Biochemist: The target is 2-amino-4-hydroxy-6-hydroxymethyldihydropteridine pyrophosphokinase, a folate-pathway enzyme, from Bacteroidota.

Target sequence: MNIVYLLLGGNLGNSKKIFKHAIQMLGITVGPVSHSSSLYESQPWGFKHKNNFINQALKVSTNLSPIQILNACLLVEKQLGRIRVKADNYQARIIDIDILLYNTEIINDKDLIIPHLHLHNRRFALLPLSEIASNQIHPKFDKTIAQLLYSCSDDSNVCKL

The starting minibinder has 83 residues: MKARFEYKNDEEDPELRLIIALYADLIEDYVESFASQTEDDLEEILNFLEEPVKRFVKIFKLKEVKVIIEDDNGREYEIRKRR

The two are predicted to dock like this:
């Protein structure tokens, strides 16, 4: 049994509803979701738009390998995109599902990098992840997620909802 | 290998019926992806399916789900789960 941390990302609109479906679909494909963070809202750099980003971190127990998890995440993204098309909503409300951490392993493959390459530089990922996994070790930096959040140079405004 | 779902669905809301069908499609695609990775090992595929199908039945409160797996020779194998 392995632990994977995932990050859901989406734009304004029905992100709450889409994330709820994503959690259910990931529960079916990847494994039991034991913890989910609050939703966090952030703005794109240099833009005052109605289309803010929304993120949520998940802790998932799984028997899948990292590549199997990647494939499952891609399939969930695909299916959720079909919901938007059939609802006749042309807005680009694409959900992204990123793998942040897998146990304490380092994977550096052409198609899969774990820990996520940019985790340590992104407050929109570190804040929600720290809510559910503050003591989790980032194996590349040998620091907890809380320590990475404290030292993160990204000063973007990220608000818990 | 190919997978398809047959299920009895008492849901009358057209939007929820569509969502249930999309989840079934998700699992079908997921099985086919897994089968290609395991070289169509039927026993591994059946073991892989047990928990996803159980969760699908539970989430949507389906009375019965039948999963039909067809190998490359056209033989069909059936898994039946009831709530």
């Amino acid at each position: 049994m392995n632990i994977v941390y995932l990050l859901l990302g989406g734009n304004l609109g029905n992100s709450k509803k889409i994330f709820k479906h994503a959690i259910q679909m990931l529960g079916i494909t990847v494994g039991p979701v034991s913890h989910s963070s609050s939703l966090y809202e952030s703005q794109p750099w240099g833009f005052k738009h109605k289309n803010n980003f929304i993120n949520q971190a998940l802790k998932v127990s799984t028997n899948l390998s990292p590549i199997q998890i990647l494939n499952a995440c891609l399939l969930v993204e695909k299916q959720l995109g079909r919901i938007r098309v059939k609802a006749d909503n042309y807005q680009a409300r694409i959900i992204d599902i990123d793998i942040l951490l897998y146990n304490t392993e380092i994977i550096n493959d052409k198609d899969l990098i774990i820990p996520h390459l940019h985790l340590h530089n992104r407050r929109f990922a570190l804040l929600p992840l720290s809510e559910i996994a503050s003591n989790q070790i980032h194996p590349k930096f040998d620091k907890t997620i809380a320590q990475l959040l404290y030292s993160c140079s990204d000063d973007s405004n990220v608000c818990k909802l | 290998m190919k997978a398809r779902f047959e299920y009895k669905n008492d849901e009358e809301d057209p939007e929820l019926r569509l969502i249930i069908a999309l989840y079934a499609d998700l699992i079908e695609d997921y099985v086919e992806s897994f089968a290609s990775q395991t070289e169509d090992d039927l026993e591994e595929i059946l073991n892989f399916l047990e928990e996803p199908v159980k969760r699908f039945v539970k989430i949507f409160k389906l009375k019965e789900v039948k999963v039909i797996i067809e190998d490359d020779n056209g033989r069909e194998y059936e898994i039946r789960k009831r709530r």

How does it sit on the target?

Structural biologist: The prediction finds no convincing placement for it. All structures and effects on binding here are computed, not measured.

Biochemist: The first candidate changes binder Tyr23 to Asp, Ile27 to Trp and Asp29 to Gly, all in helix 1 and without established contacts. Is predicted binding diminished?

Structural biologist: Yes, diminished. The binder still has no reliable placement, so contacts offer no explanation. The starting design remains the current lead.

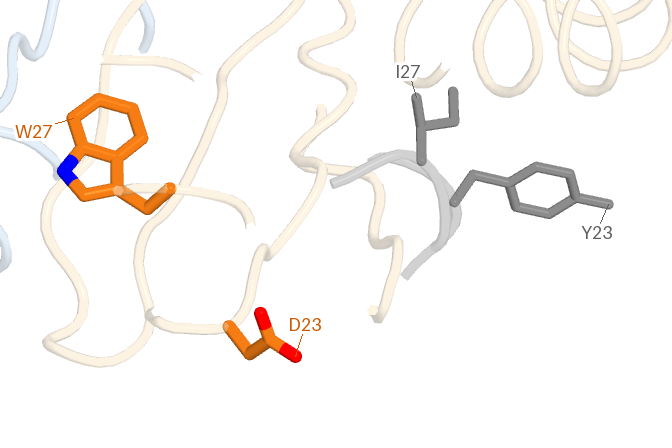
Tyr23 to Asp and Ile27 to Trp, with the old binder laid onto the new pose and no target residue near enough to draw; close-ups show old side chains gray, new ones orange and target residues blue. These views use one predicted model apiece and draw its polar contacts as dashes; the text counts only contacts that most of the models share.

Biochemist: How does Lys54 to Asp, at an equally unplaced position in helix 2, alter the interaction?

Structural biologist: The predicted interaction is enhanced, and this becomes the current lead. The binder now settles against the target's helices. Asp54 makes no consistent contact, so any benefit of reversing the charge is presumably indirect.

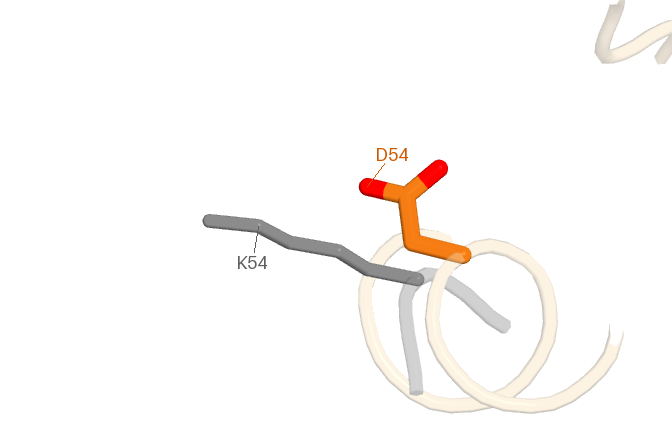
Lys54 to Asp, with no target residue near enough to draw.

Biochemist: In helix 1, Glu15 forms a salt bridge with target Lys17, and Leu22 rests against target Arg82 and Ile83. Should I expect Glu15 to Phe with Leu22 to Ala to leave binding intact, or change it?

Structural biologist: Expect a large change for the worse, with no dependable pose. Losing a charge pair or shrinking a hydrophobic contact could each be responsible.

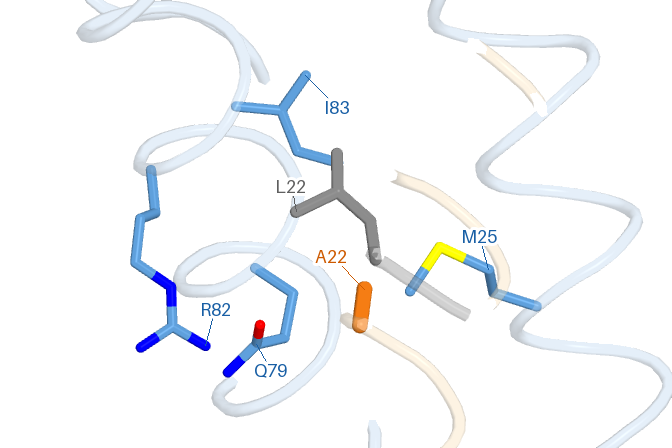
Leu22 to Ala, with target Met25, Gln79, Arg82 and Ile83.

Biochemist: Ala21, in helix 1, has no regular target contact. True or false: with Ala21 to Lys, the binder no longer binds as well as the current lead.

Structural biologist: False; it is predicted to bind about as well, and the lead stays. Lys21 finds no partner either. The salt bridges from binder Glu15 to target Lys17 and binder Asp29 to target Lys78 disappear, suggesting neither is essential.

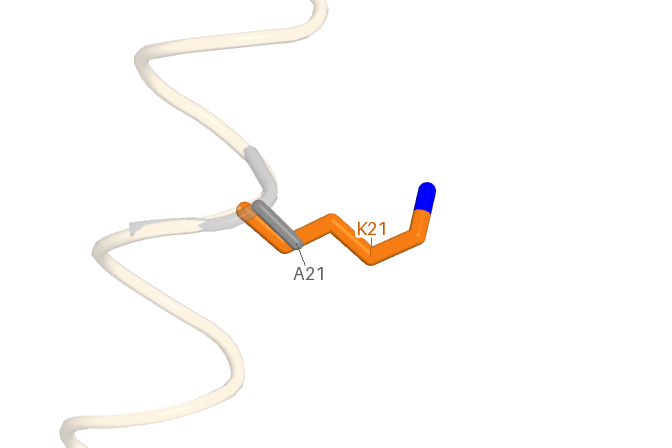
Ala21 to Lys, with no target residue near enough to draw.

Biochemist: Ser33, in helix 1, only grazes target Leu75. Does binding get worse or better with Ser33 to Val?

Structural biologist: Much worse, the prediction says, and the placement becomes uncertain. Valine lacks the hydroxyl and its branched side chain suits helices poorly, but so faint an original contact leaves the cause unclear.

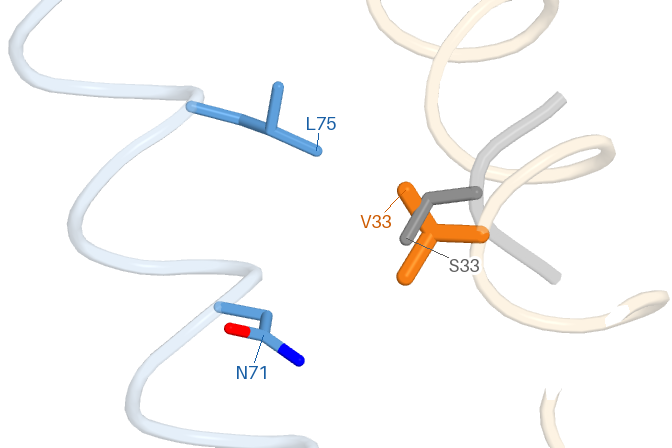
Ser33 to Val, with target Asn71 and Leu75.

Biochemist: Leu22 lies against target Arg82 and Ile83, while Leu26, a turn along, nestles among target Met25, Thr29, Leu75, Val76 and Gln79. Is binding diminished by Leu22 to Tyr with Leu26 to Phe?

Structural biologist: Yes, predicted binding falls, and no clear pose emerges. A ring may crowd the enclosed position 26, or the tyrosine hydroxyl may be poorly accommodated; this pair cannot tell us which.

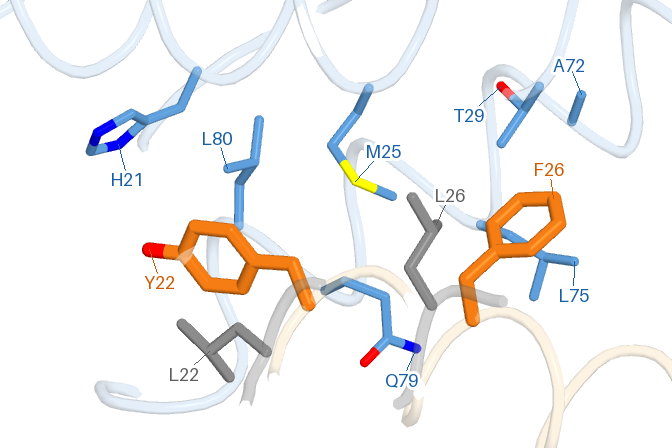
Leu26 to Phe and Leu22 to Tyr, with target residues including Met25, Thr29, Leu75, Gln79 and Leu80.

Biochemist: In helix 2, Pro52 touches target Ile28. Arg55 lies against target Gly27 and Ile28, hydrogen-bonding to the Gly27 backbone. How does Pro52 to Arg with Arg55 to Thr alter the interaction?

Structural biologist: The modelled interaction is greatly diminished, without a settled pose. Threonine is probably too short to reach that backbone, though arginine at 52 may also fit badly.

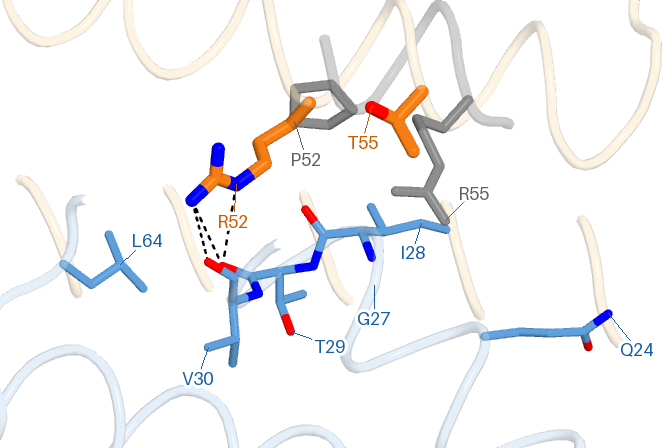
Arg55 to Thr and Pro52 to Arg, with target residues including Gly27, Ile28 and Thr29.

Biochemist: Take Leu22 to Gln alone, beside target Arg82 and Ile83. Should I expect binding to stay intact?

Structural biologist: Expect it to change sharply for the worse, with the placement lost. Glutamine is similar in size but polar, which suggests this spot needs a hydrophobic side chain.

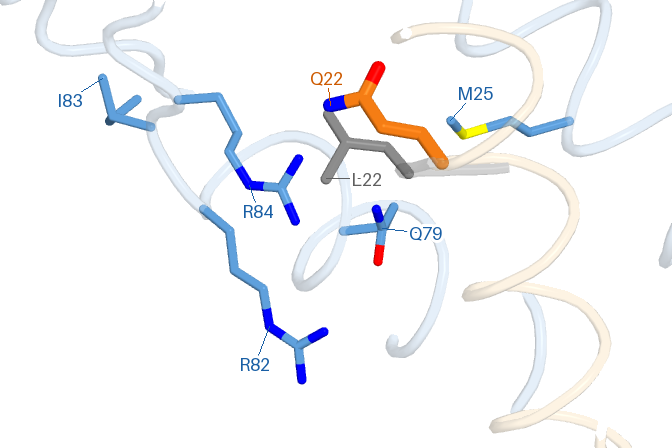
Leu22 to Gln, with target residues including Met25, Gln79, Arg82 and Ile83.

Biochemist: At that same contact, true or false: with Leu22 to Phe, the binder no longer matches the current lead.

Structural biologist: False; it is predicted to bind far better and takes the lead. Phe22 sits against target Met25, Gln79, Leu80 and Ile83, with a backbone hydrogen bond to Gln79. A larger nonpolar ring seems to fill this patch better. The earlier tyrosine differed by a hydroxyl and came with Phe26.

Elsewhere, binder Tyr23 hydrogen-bonds to target Gln24, and Arg55 to the target's Ile28 backbone. Binder Asp29 trades target Lys78 for Arg82, while binder Glu15 and Ile19 release target Lys17 and His21.

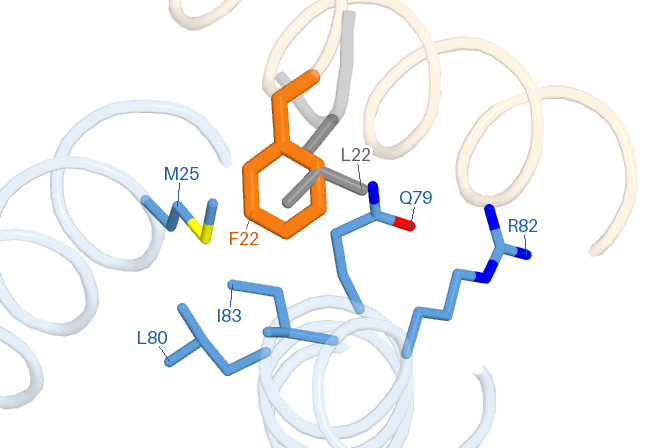
Leu22 to Phe, with target Met25, Gln79, Leu80, Arg82 and Ile83.

Biochemist: Tyr30, in helix 1, contacts target Thr29, Ala72 and Leu75 and hydrogen-bonds to the Thr29 backbone. Is Tyr30 to Val worse or better?

Structural biologist: Worse, most likely, going by the prediction. Val30 keeps Thr29 and Leu75 but loses Ala72 and the hydrogen bond. Binder Asp29 gives up its Arg82 salt bridge and touches target Leu75, and binder Phe34 meets target Gln68. The smaller side chain may let the helix shift unfavorably.

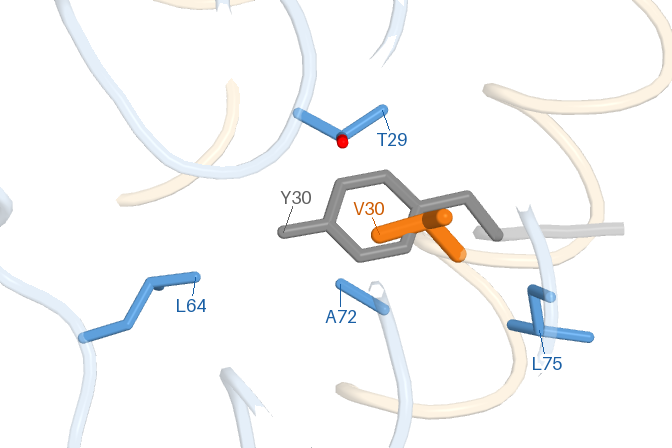
Tyr30 to Val, with target Thr29, Leu64, Ala72 and Leu75.

Biochemist: Glu51, in helix 2, just brushes Asn63 in a target loop. Is binding diminished with Glu51 to Phe?

Structural biologist: Yes, severely in the prediction, and the pose is no longer trustworthy. A bulky hydrophobe may be ill suited to this polar edge.

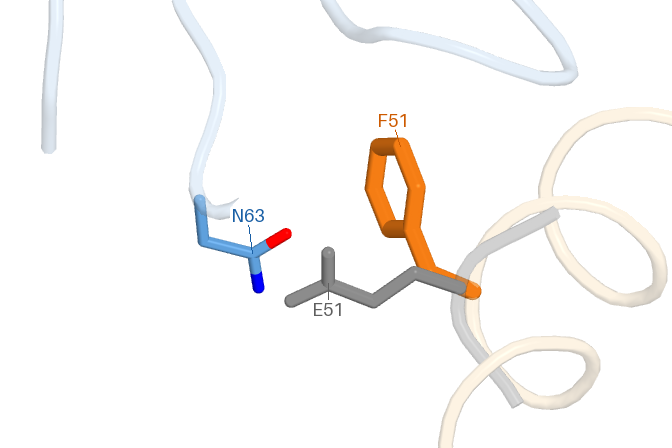
Glu51 to Phe, with the variant laid onto the earlier design's pose beside target Asn63.

Biochemist: Leu26 still sits among target Met25, Thr29, Leu75, Val76 and Gln79, and Pro52 against target Ile28. What does Leu26 to Met with Pro52 to Gly do to the interaction?

Structural biologist: It is greatly diminished in the model, with no firm placement. Both substitutions add flexibility, and either might loosen the fit.

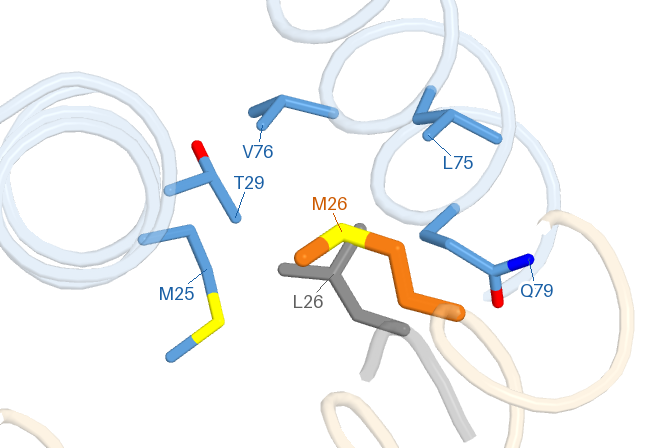
Leu26 to Met, with target Met25, Thr29, Leu75, Val76 and Gln79.

Biochemist: Binder Ile27, in helix 1, and Arg55 both touch target Ile28, with Arg55 bonding to its backbone. Should Ile27 to Leu with Arg55 to Leu leave binding intact?

Structural biologist: Expect a steep change for the worse, and no credible pose. Leucine's side chain cannot supply that hydrogen bond, a plausible cause, although the reshaped position 27 could contribute.

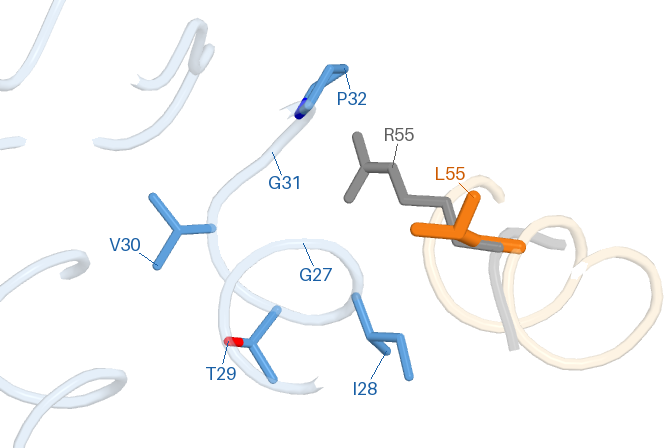
Arg55 to Leu, with the variant laid onto the earlier design's pose beside target Gly27 through Pro32.

Biochemist: In helix 2, Phe48 leans on target Leu64, and Glu51 skims target Asn63. True or false: Phe48 to Leu with Glu51 to Gln binds less well than the current lead.

Structural biologist: False; predicted binding improves, and both are carried forward. Leu48 only lightly touches target Leu64 and Gln68, while Gln51 hydrogen-bonds to Asn63. Binder Ser33 gains a hydrogen bond to target Asn71 and contact with Leu75, and binder Phe34 reaches target Gln68. Lost are binder Phe22's contact with Leu80, Ile27's with Ile28, and Tyr30's hydrogen bond. The new polar pairings may outweigh those losses, but neither substitution can be credited alone.

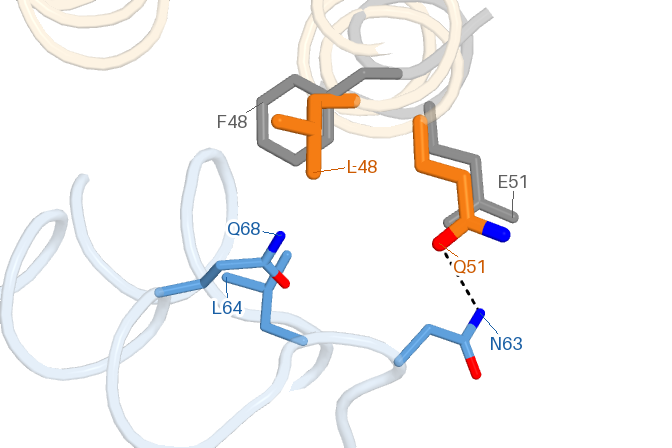
Phe48 to Leu and Glu51 to Gln, with target Asn63, Leu64 and Gln68.

Biochemist: Binder Leu18 in helix 1, Arg80 in strand 3 and Arg83 at the tail have no lasting target contacts. Is binding worse or better with Leu18 to Glu, Arg80 to Thr and Arg83 to Ala?

Structural biologist: Better, most likely, by the prediction, making this the current lead. None of the new residues engages the target. Binder Phe22 regains target Leu80, Pro52 moves from target Ile28 to Thr29, and Ile59 meets target Gln24, while binder Ser33 and Phe56 leave Leu75 and Ile28. The more negative charge might help, but the contacts don't establish a cause.

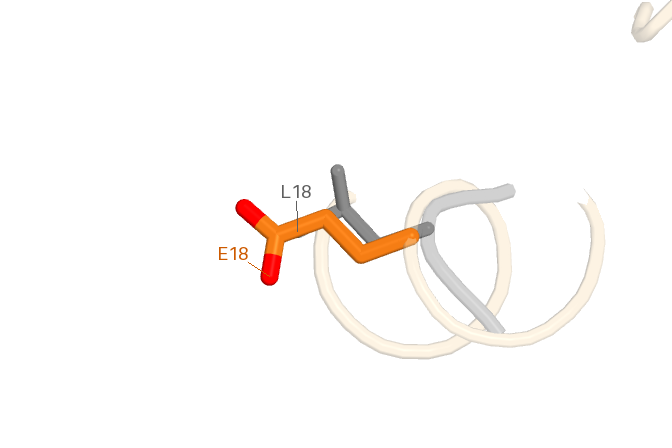
Leu18 to Glu, with no target residue near enough to draw.

Biochemist: Which design comes out best overall?

Structural biologist: That one, with a confident modelled interface and far better predicted binding than the start. It carries Glu18, Phe22, Leu48, Gln51, Asp54, Thr80 and Ala83.

Its sequence is: MKARFEYKNDEEDPELREIIAFYADLIEDYVESFASQTEDDLEEILNLLEQPVDRFVKIFKLKEVKVIIEDDNGREYEITKRA

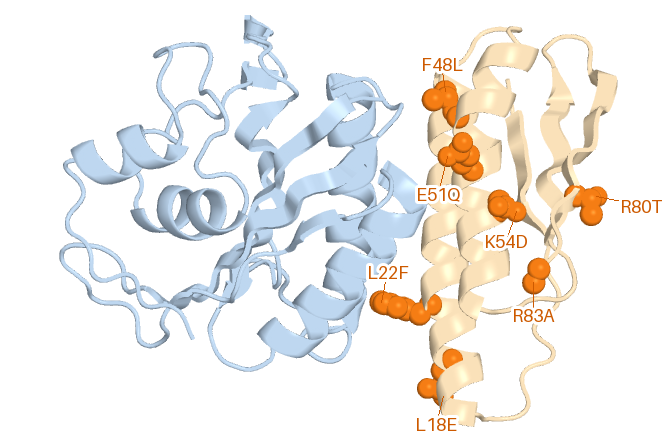
The whole final complex, with the target pale blue, the binder pale orange and side chains that differ from the start as orange spheres.

Biochemist: So what does this target want from a binder?

Structural biologist: The predictions favor a hydrophobic core on binder helix 1: phenylalanine at 22 against target Met25, Gln79, Leu80 and Ile83, and leucine at 26 between the target's helices, though 26 was never varied alone. Tyrosines flank it, Tyr23 hydrogen-bonding to target His21 and Gln24, and Tyr30 covering target Thr29 and Leu75.

Around that core, binder Asp29 pairs with target Arg82, Ser33 bonds to Asn71, and Phe34 rests on Gln68 and Asn71. From helix 2, Pro52 meets target Thr29, the long Arg55 reaches the Ile28 backbone, and Ile59 contacts Gln24 and Ile28. Away from the interface, aspartate is preferred to lysine at 54.

The predictions argue against glutamine at 22, valine at 30 or 33, and phenylalanine at 51. Replacing Leu26, Pro52 or Arg55 also looks risky, although that evidence comes only from combined substitutions.